A phenylalanine on one of the target's helices marks the middle of this binding site, with aliphatic side chains to one side and a histidine among charged residues to the other. The target is a bacterial DUF1330 domain-containing protein, and the binder is a 71-residue minibinder. All structures, and every gain or loss in binding, are computed predictions that no measurement has confirmed.

Target sequence: MIVFEYRFDVLPGKLAEYEKYTKGPGKDLWLKYPGVKSYRVYKSIFGGSTPQRVIQVEVESLDALEKIFSDKKFQKAKEKFHSLVTNVSDSILTVVREGEKK

Starting binder sequence: SEEEIKRLEKELEALERQLQALKRILKQQGDPEEAEIIRIQIIVVMEKIFFVKIKIKKEKKKEKKKKKKKN

A model of the two together, with the target as the first chain:
């Protein structure tokens, strides 16, 4: 299990469109691909540093993520998100340690 | 500027060559750990290509606006 994470700020005047996008089209874009397990949208509620927004997508493997990124339709659809946001940075995270509450 | 567009297009060509080279290396990997390292590099290069393409589009729009204002 891996996490593709991107951090960003919303462009001035684009907040409503961004919120609509992440509630529908942005979420649906990711979740339709094989191997995608979850889509989570976060906003910083404490801490003054930018970027203040985070999206995390859980994907079962690097092979699954590579296949998503190789799809031209995914790359084209992704352009809409980038019209709404700025200061984007990406990372790929893997689980090193985890625990669950019984 | 047209010079910035040419610089970005050269960068894009280099990244696309790097992507194809990494794909060839991946096909030849028998070691699963080395294959995973190469997959990470492929994903990173694909993201770099996406952002360079976005920059080229933005820069071309800027140059269009400048030409319209001069005319």

Swapped residues belong to the binder and lie on its second helix unless stated otherwise. Each variant is compared with the reference, the best design so far.

What happens with R39E and E47K? The pair is predicted to be strongly deleterious. In the reference, R39 forms salt bridges with target D63 and E66, while E47 pairs with target K78 and rests against F69. The variant cannot be placed reliably, plausibly because both reversals bring like charges together.

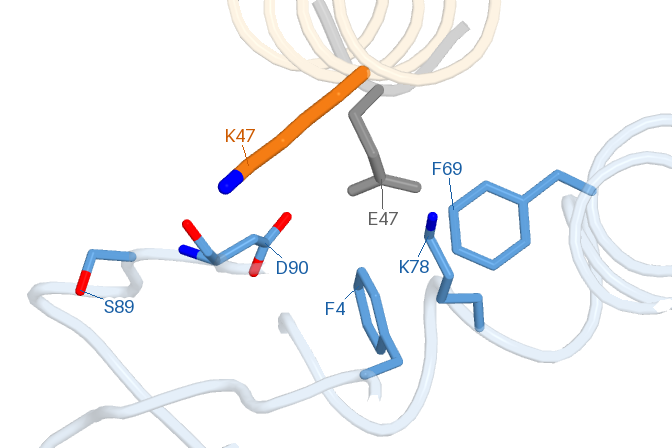
E47K laid onto the earlier design's pose near target F69, K78 and D90, with the old side chain gray, the new one orange and target residues blue. Only one of the repeated predictions is pictured each time, with dashes for its possible hydrogen bonds; the description keeps to bonds found in a majority of the models.

How do F50A and F51Y fare? They are predicted to be deleterious. F50 lies against target K78, E79 and H82, whereas alanine only grazes Q75 and K78. Y51 keeps the contacts with target H82 and V88 and adds a hydrogen bond to D90, so losing the ring at 50 seems the likelier cost.

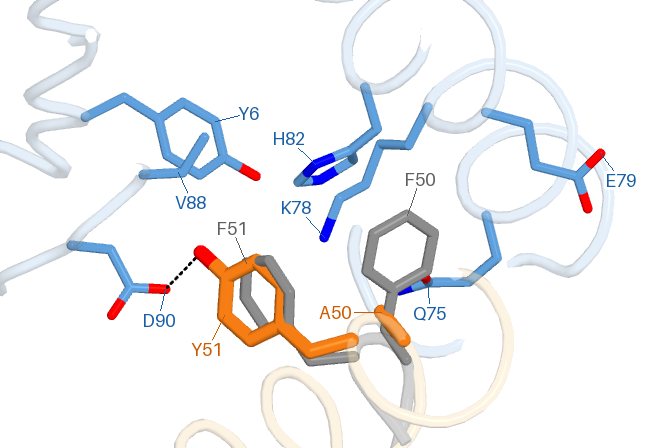
F51Y and F50A with target K78, E79, H82, V88 and D90.

What about F50E with K57H? A strongly deleterious effect is predicted, and the binding position becomes uncertain. Glutamate would put a negative charge beside target E79, while histidine probably gives up the salt bridge from K57 to that same residue.

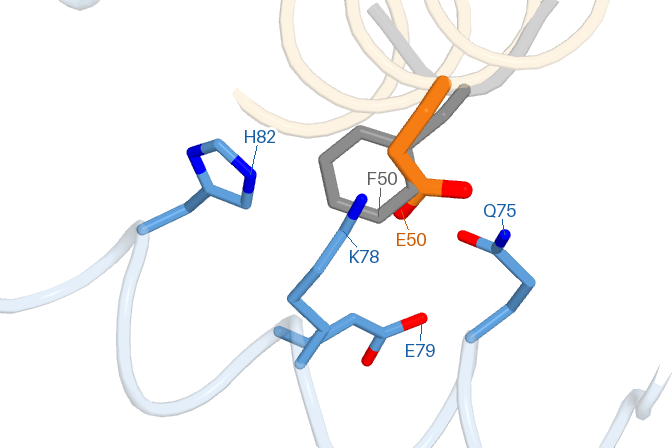
F50E with target Q75, K78, E79 and H82.

How does the binder respond to L26R, on its first helix, and I40Q? This variant is predicted to be deleterious. L26 only brushes target E66, and arginine makes a salt bridge there. Q40 still meets target L62, now joined by binder I43, but a polar amide may suit that leucine less well than isoleucine does.

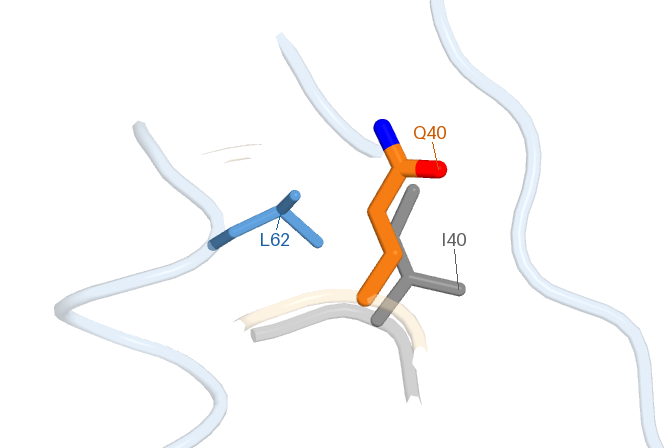
I40Q with target L62.

What follows from R39N and F50L? The prediction is strongly deleterious, with no dependable model of the complex. Asparagine lacks the charge and reach that arginine offers target D63 and E66. Leucine remains hydrophobic but has no flat ring to lay beside target H82.

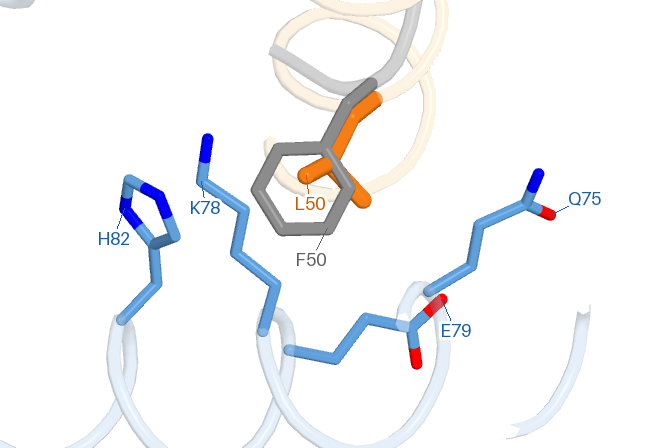
F50L with target Q75, K78, E79 and H82.

Where do I42Y and F50Q lead? They are predicted to be strongly deleterious. Y42 touches target E66 as isoleucine did, but Q50 trades K78, E79 and H82 for Q75 alone. New contacts elsewhere, including a hydrogen bond from binder K58 to the backbone of target H82, apparently cannot compensate.

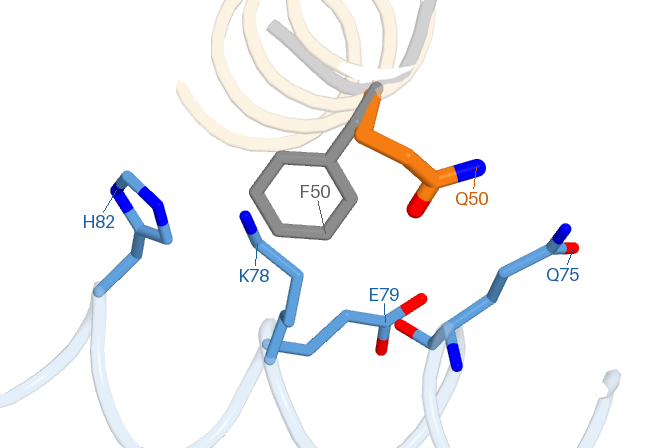
F50Q with target Q75, K78, E79 and H82.

What is the effect of E36F and F51Q? It is predicted to be deleterious. F36 keeps the contact with target L62, but Q51 only skims H82 and V88, suggesting that the missing ring matters. Binder I42 and M46 also lose touch with target E66.

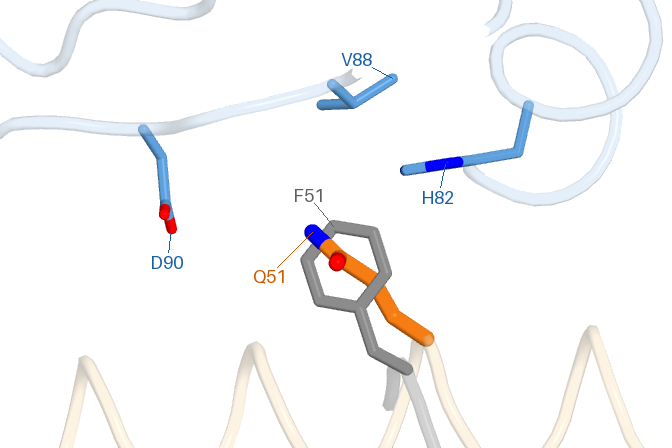
F51Q with target H82, V88 and D90.

How do E47D and F51L compare with the reference? Together they are predicted to be strongly deleterious. D47 retains target F69 and the K78 salt bridge, so its contacts reveal no fault. L51 loses target V88 and hardly reaches H82, which fits a preference for an aromatic side chain.

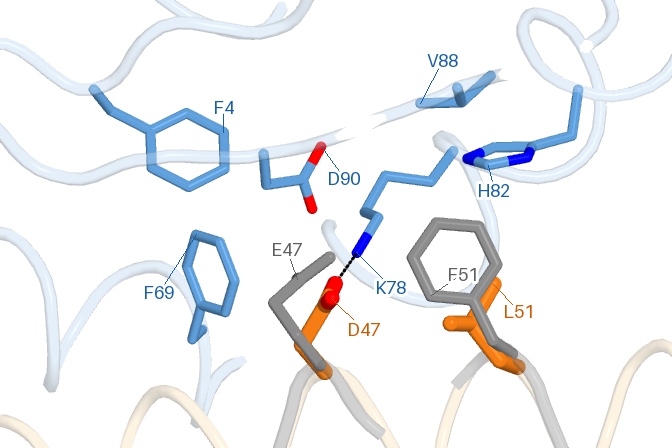
E47D and F51L with target F69, K78, H82, V88 and D90.

What do I40L and F51Y bring? The combination is predicted to be beneficial, and both swaps enter the reference. L40 stays against target L62, while binder I43 gains L62 and loses I92. Y51 keeps target H82, exchanges V88 for D90 and hydrogen-bonds to that aspartate. The hydroxyl suits a carboxylate partner, although neither swap is tested alone.

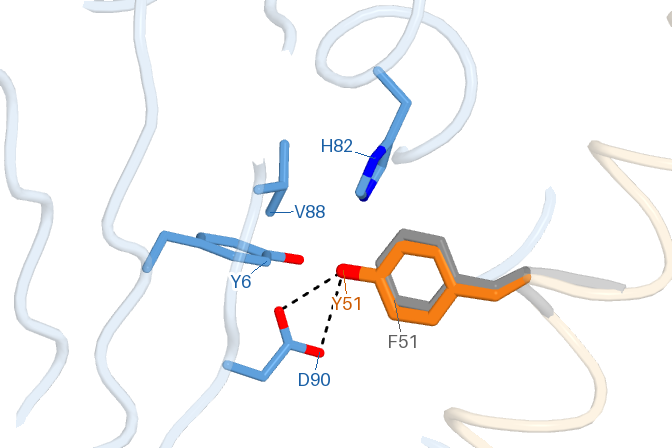
F51Y with target Y6, H82, V88 and D90.

What becomes of the design with E36L and R39Y? The change is predicted to be strongly deleterious. L36 has only a marginal contact with target L62, where glutamate sat closely. Y39 still covers target L62, D63 and E66 but cannot form the salt bridge to D63, suggesting that this acidic patch needs charge as well as bulk.

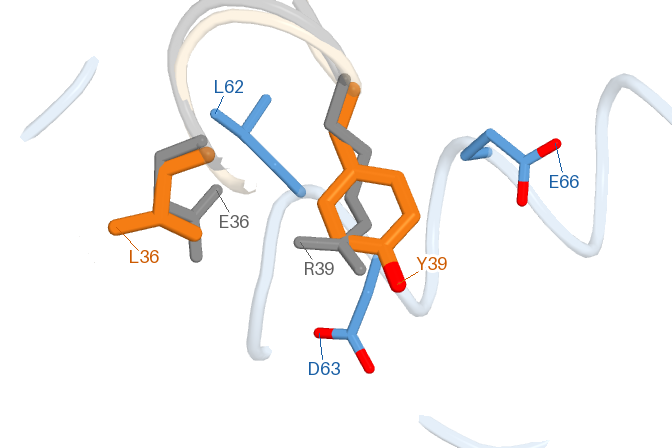
R39Y and E36L with target L62, D63 and E66.

What about E36K and L40S? These too are predicted to be strongly deleterious. Both new side chains all but lose target L62, and binder I43 shifts from L62 to I92. Serine is probably too small and polar to cover the leucine.

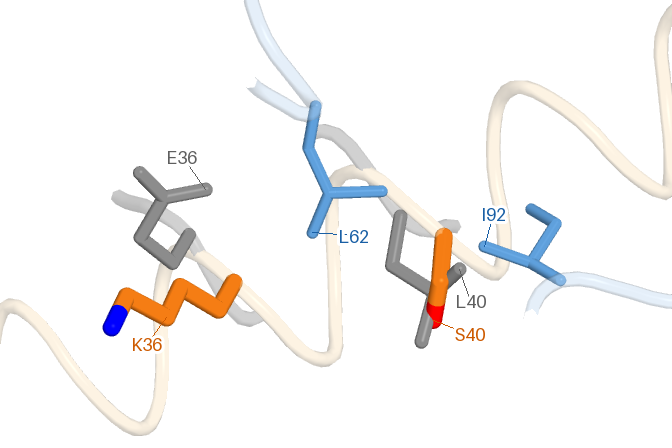
L40S and E36K with target L62 and I92.

How do E36L and I43V turn out? A deleterious effect is predicted. L36 maintains contact with target L62 here. V43, one carbon smaller, keeps target L65, E66 and F69 but reaches I92 instead of L62. Binder R39 also fits less closely against D63 and E66, so this end of the interface may loosen.

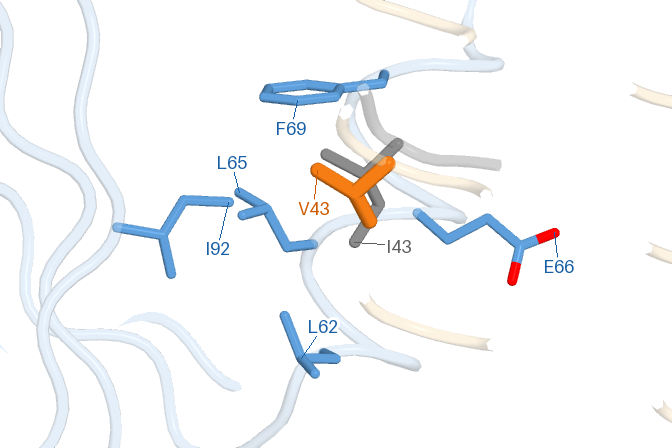
I43V with target L62, L65, E66, F69 and I92.

What results from M46N and K57Y? The variant is predicted to be strongly deleterious, and its placement is unresolved. M46 lies across target E66 and F69, a surface that short, polar asparagine probably covers poorly. Tyrosine also removes the charge that pairs with target E79.

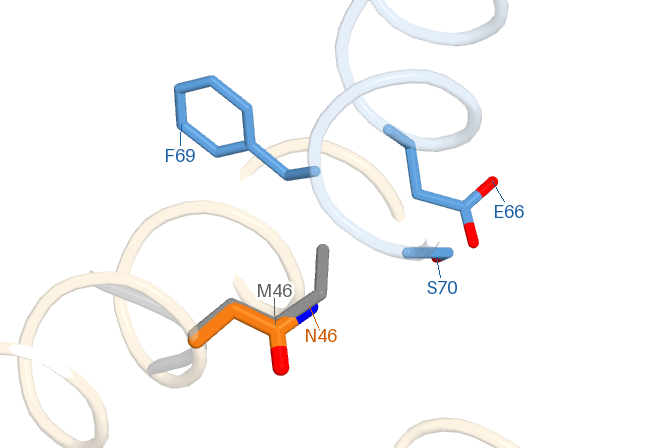
M46N laid onto the earlier design's pose near target E66, F69 and S70.

How does the interface take L40M and E47V? The predicted outcome is strongly deleterious, leaving no trustworthy arrangement to inspect. Methionine could in principle still cover target L62, whereas valine cannot make a salt bridge with K78. That makes position 47 the likelier cause.

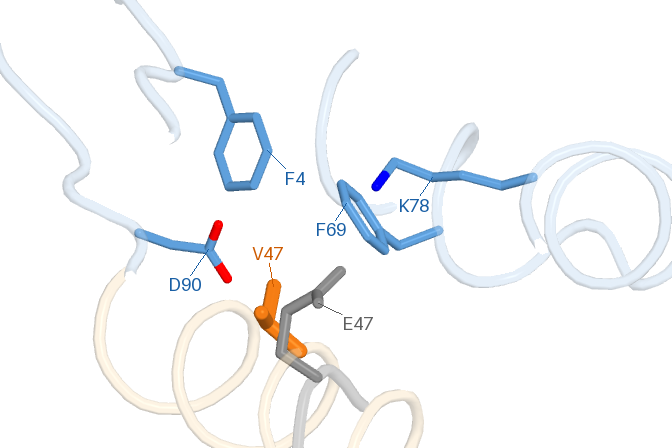
E47V with target F4, F69, K78 and D90.

And L40N with E47K? They are predicted to be strongly deleterious, again without a settled binding position. Asparagine offers a polar group to target L62. Lysine might relieve the like-charge approach to target D90, but it would face the positive K78.

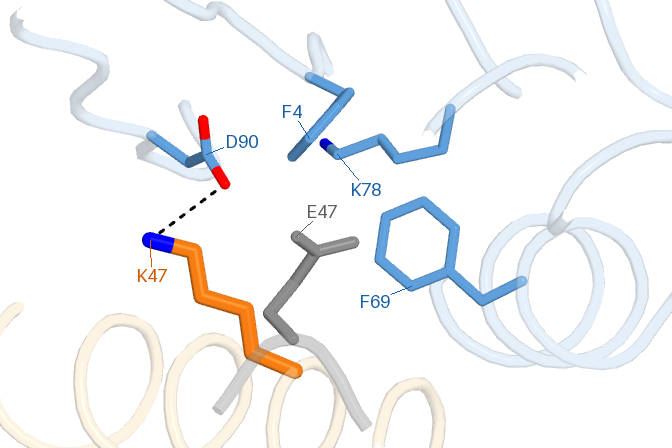
E47K with target F4, F69, K78 and D90.

What do M46N and F50S do? Their effect is predicted to be strongly deleterious, and the complex is poorly defined. Two large hydrophobic side chains become small polar ones, probably uncovering both target F69 and the surface formed by K78, E79 and H82.

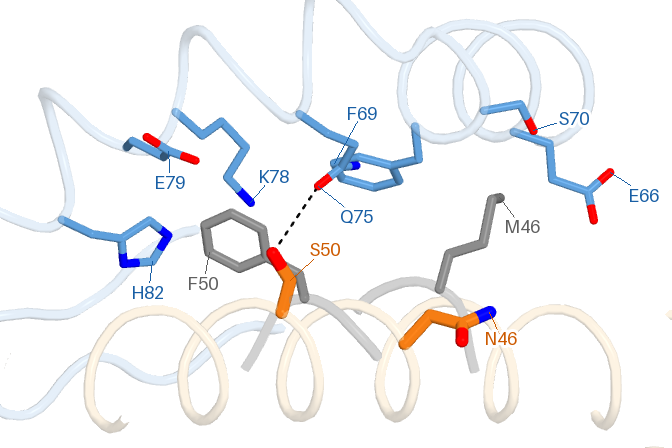
F50S and M46N with target E66, F69, K78, E79 and H82.

How do M46F and E47D perform? This pair is predicted to be strongly deleterious. F46 keeps target F69 but moves from E66 toward S70 and Q75. D47 holds the K78 salt bridge yet loses F69, and binder Y51 loses its hydrogen bond to target D90. The rigid ring, the shorter acid or both may disturb the fit.

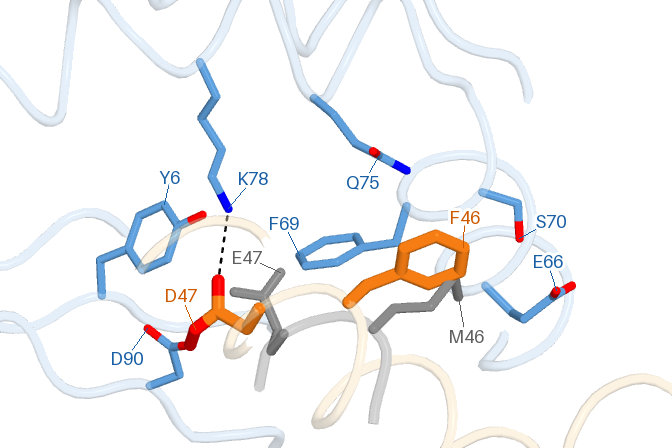
E47D and M46F with target E66, F69, S70, Q75, K78 and D90.

What comes of L26K, on the first helix, and I54L? They are predicted to be beneficial, and both join the reference. L26 has no consistent target contact, whereas K26 forms a salt bridge with target E66. L54 rests against target H82 as isoleucine did. The added charge pair is the visible difference, but a better leucine fit may also contribute.

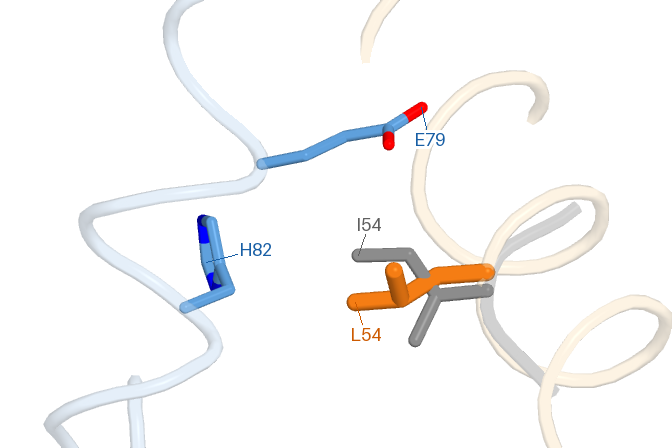
I54L with target E79 and H82.

The best design overall carries L26K, I40L, F51Y and I54L. Its interface is modelled with confidence, and its predicted binding is far better than that of the start.

Final binder sequence: SEEEIKRLEKELEALERQLQALKRIKKQQGDPEEAEIIRLQIIVVMEKIFYVKLKIKKEKKKEKKKKKKKN

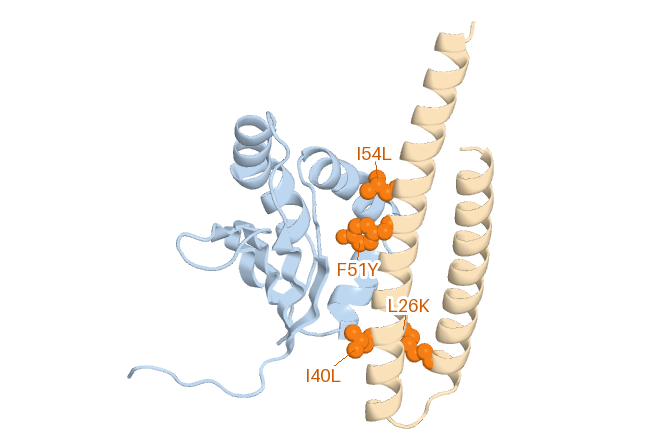
The whole final complex, with the target pale blue, the binder pale orange and side chains that differ from the start as orange spheres.

For this target, the predictions favor a helix with a hydrophobic stripe: L40 and I43 over target L62, I43 and M46 against F69, and F50, Y51 and L54 around H82. Positions 50 and 51 do best with aromatic rings, with the tyrosine at 51 also able to hydrogen-bond to target D90. Complementary charges border the stripe: R39 meets target D63 and E66, K26 meets E66, E47 meets K78, and K57 meets E79.

Because swaps come in pairs, individual preferences remain inferences. The predictions argue against small or polar side chains at 40, 46 and 50, a non-aromatic residue at 51, and removing or reversing the charges at 39, 47 and 57. Even the conservative I43V and E47D appear only in variants predicted to bind less well, so side-chain length is worth preserving along with chemistry.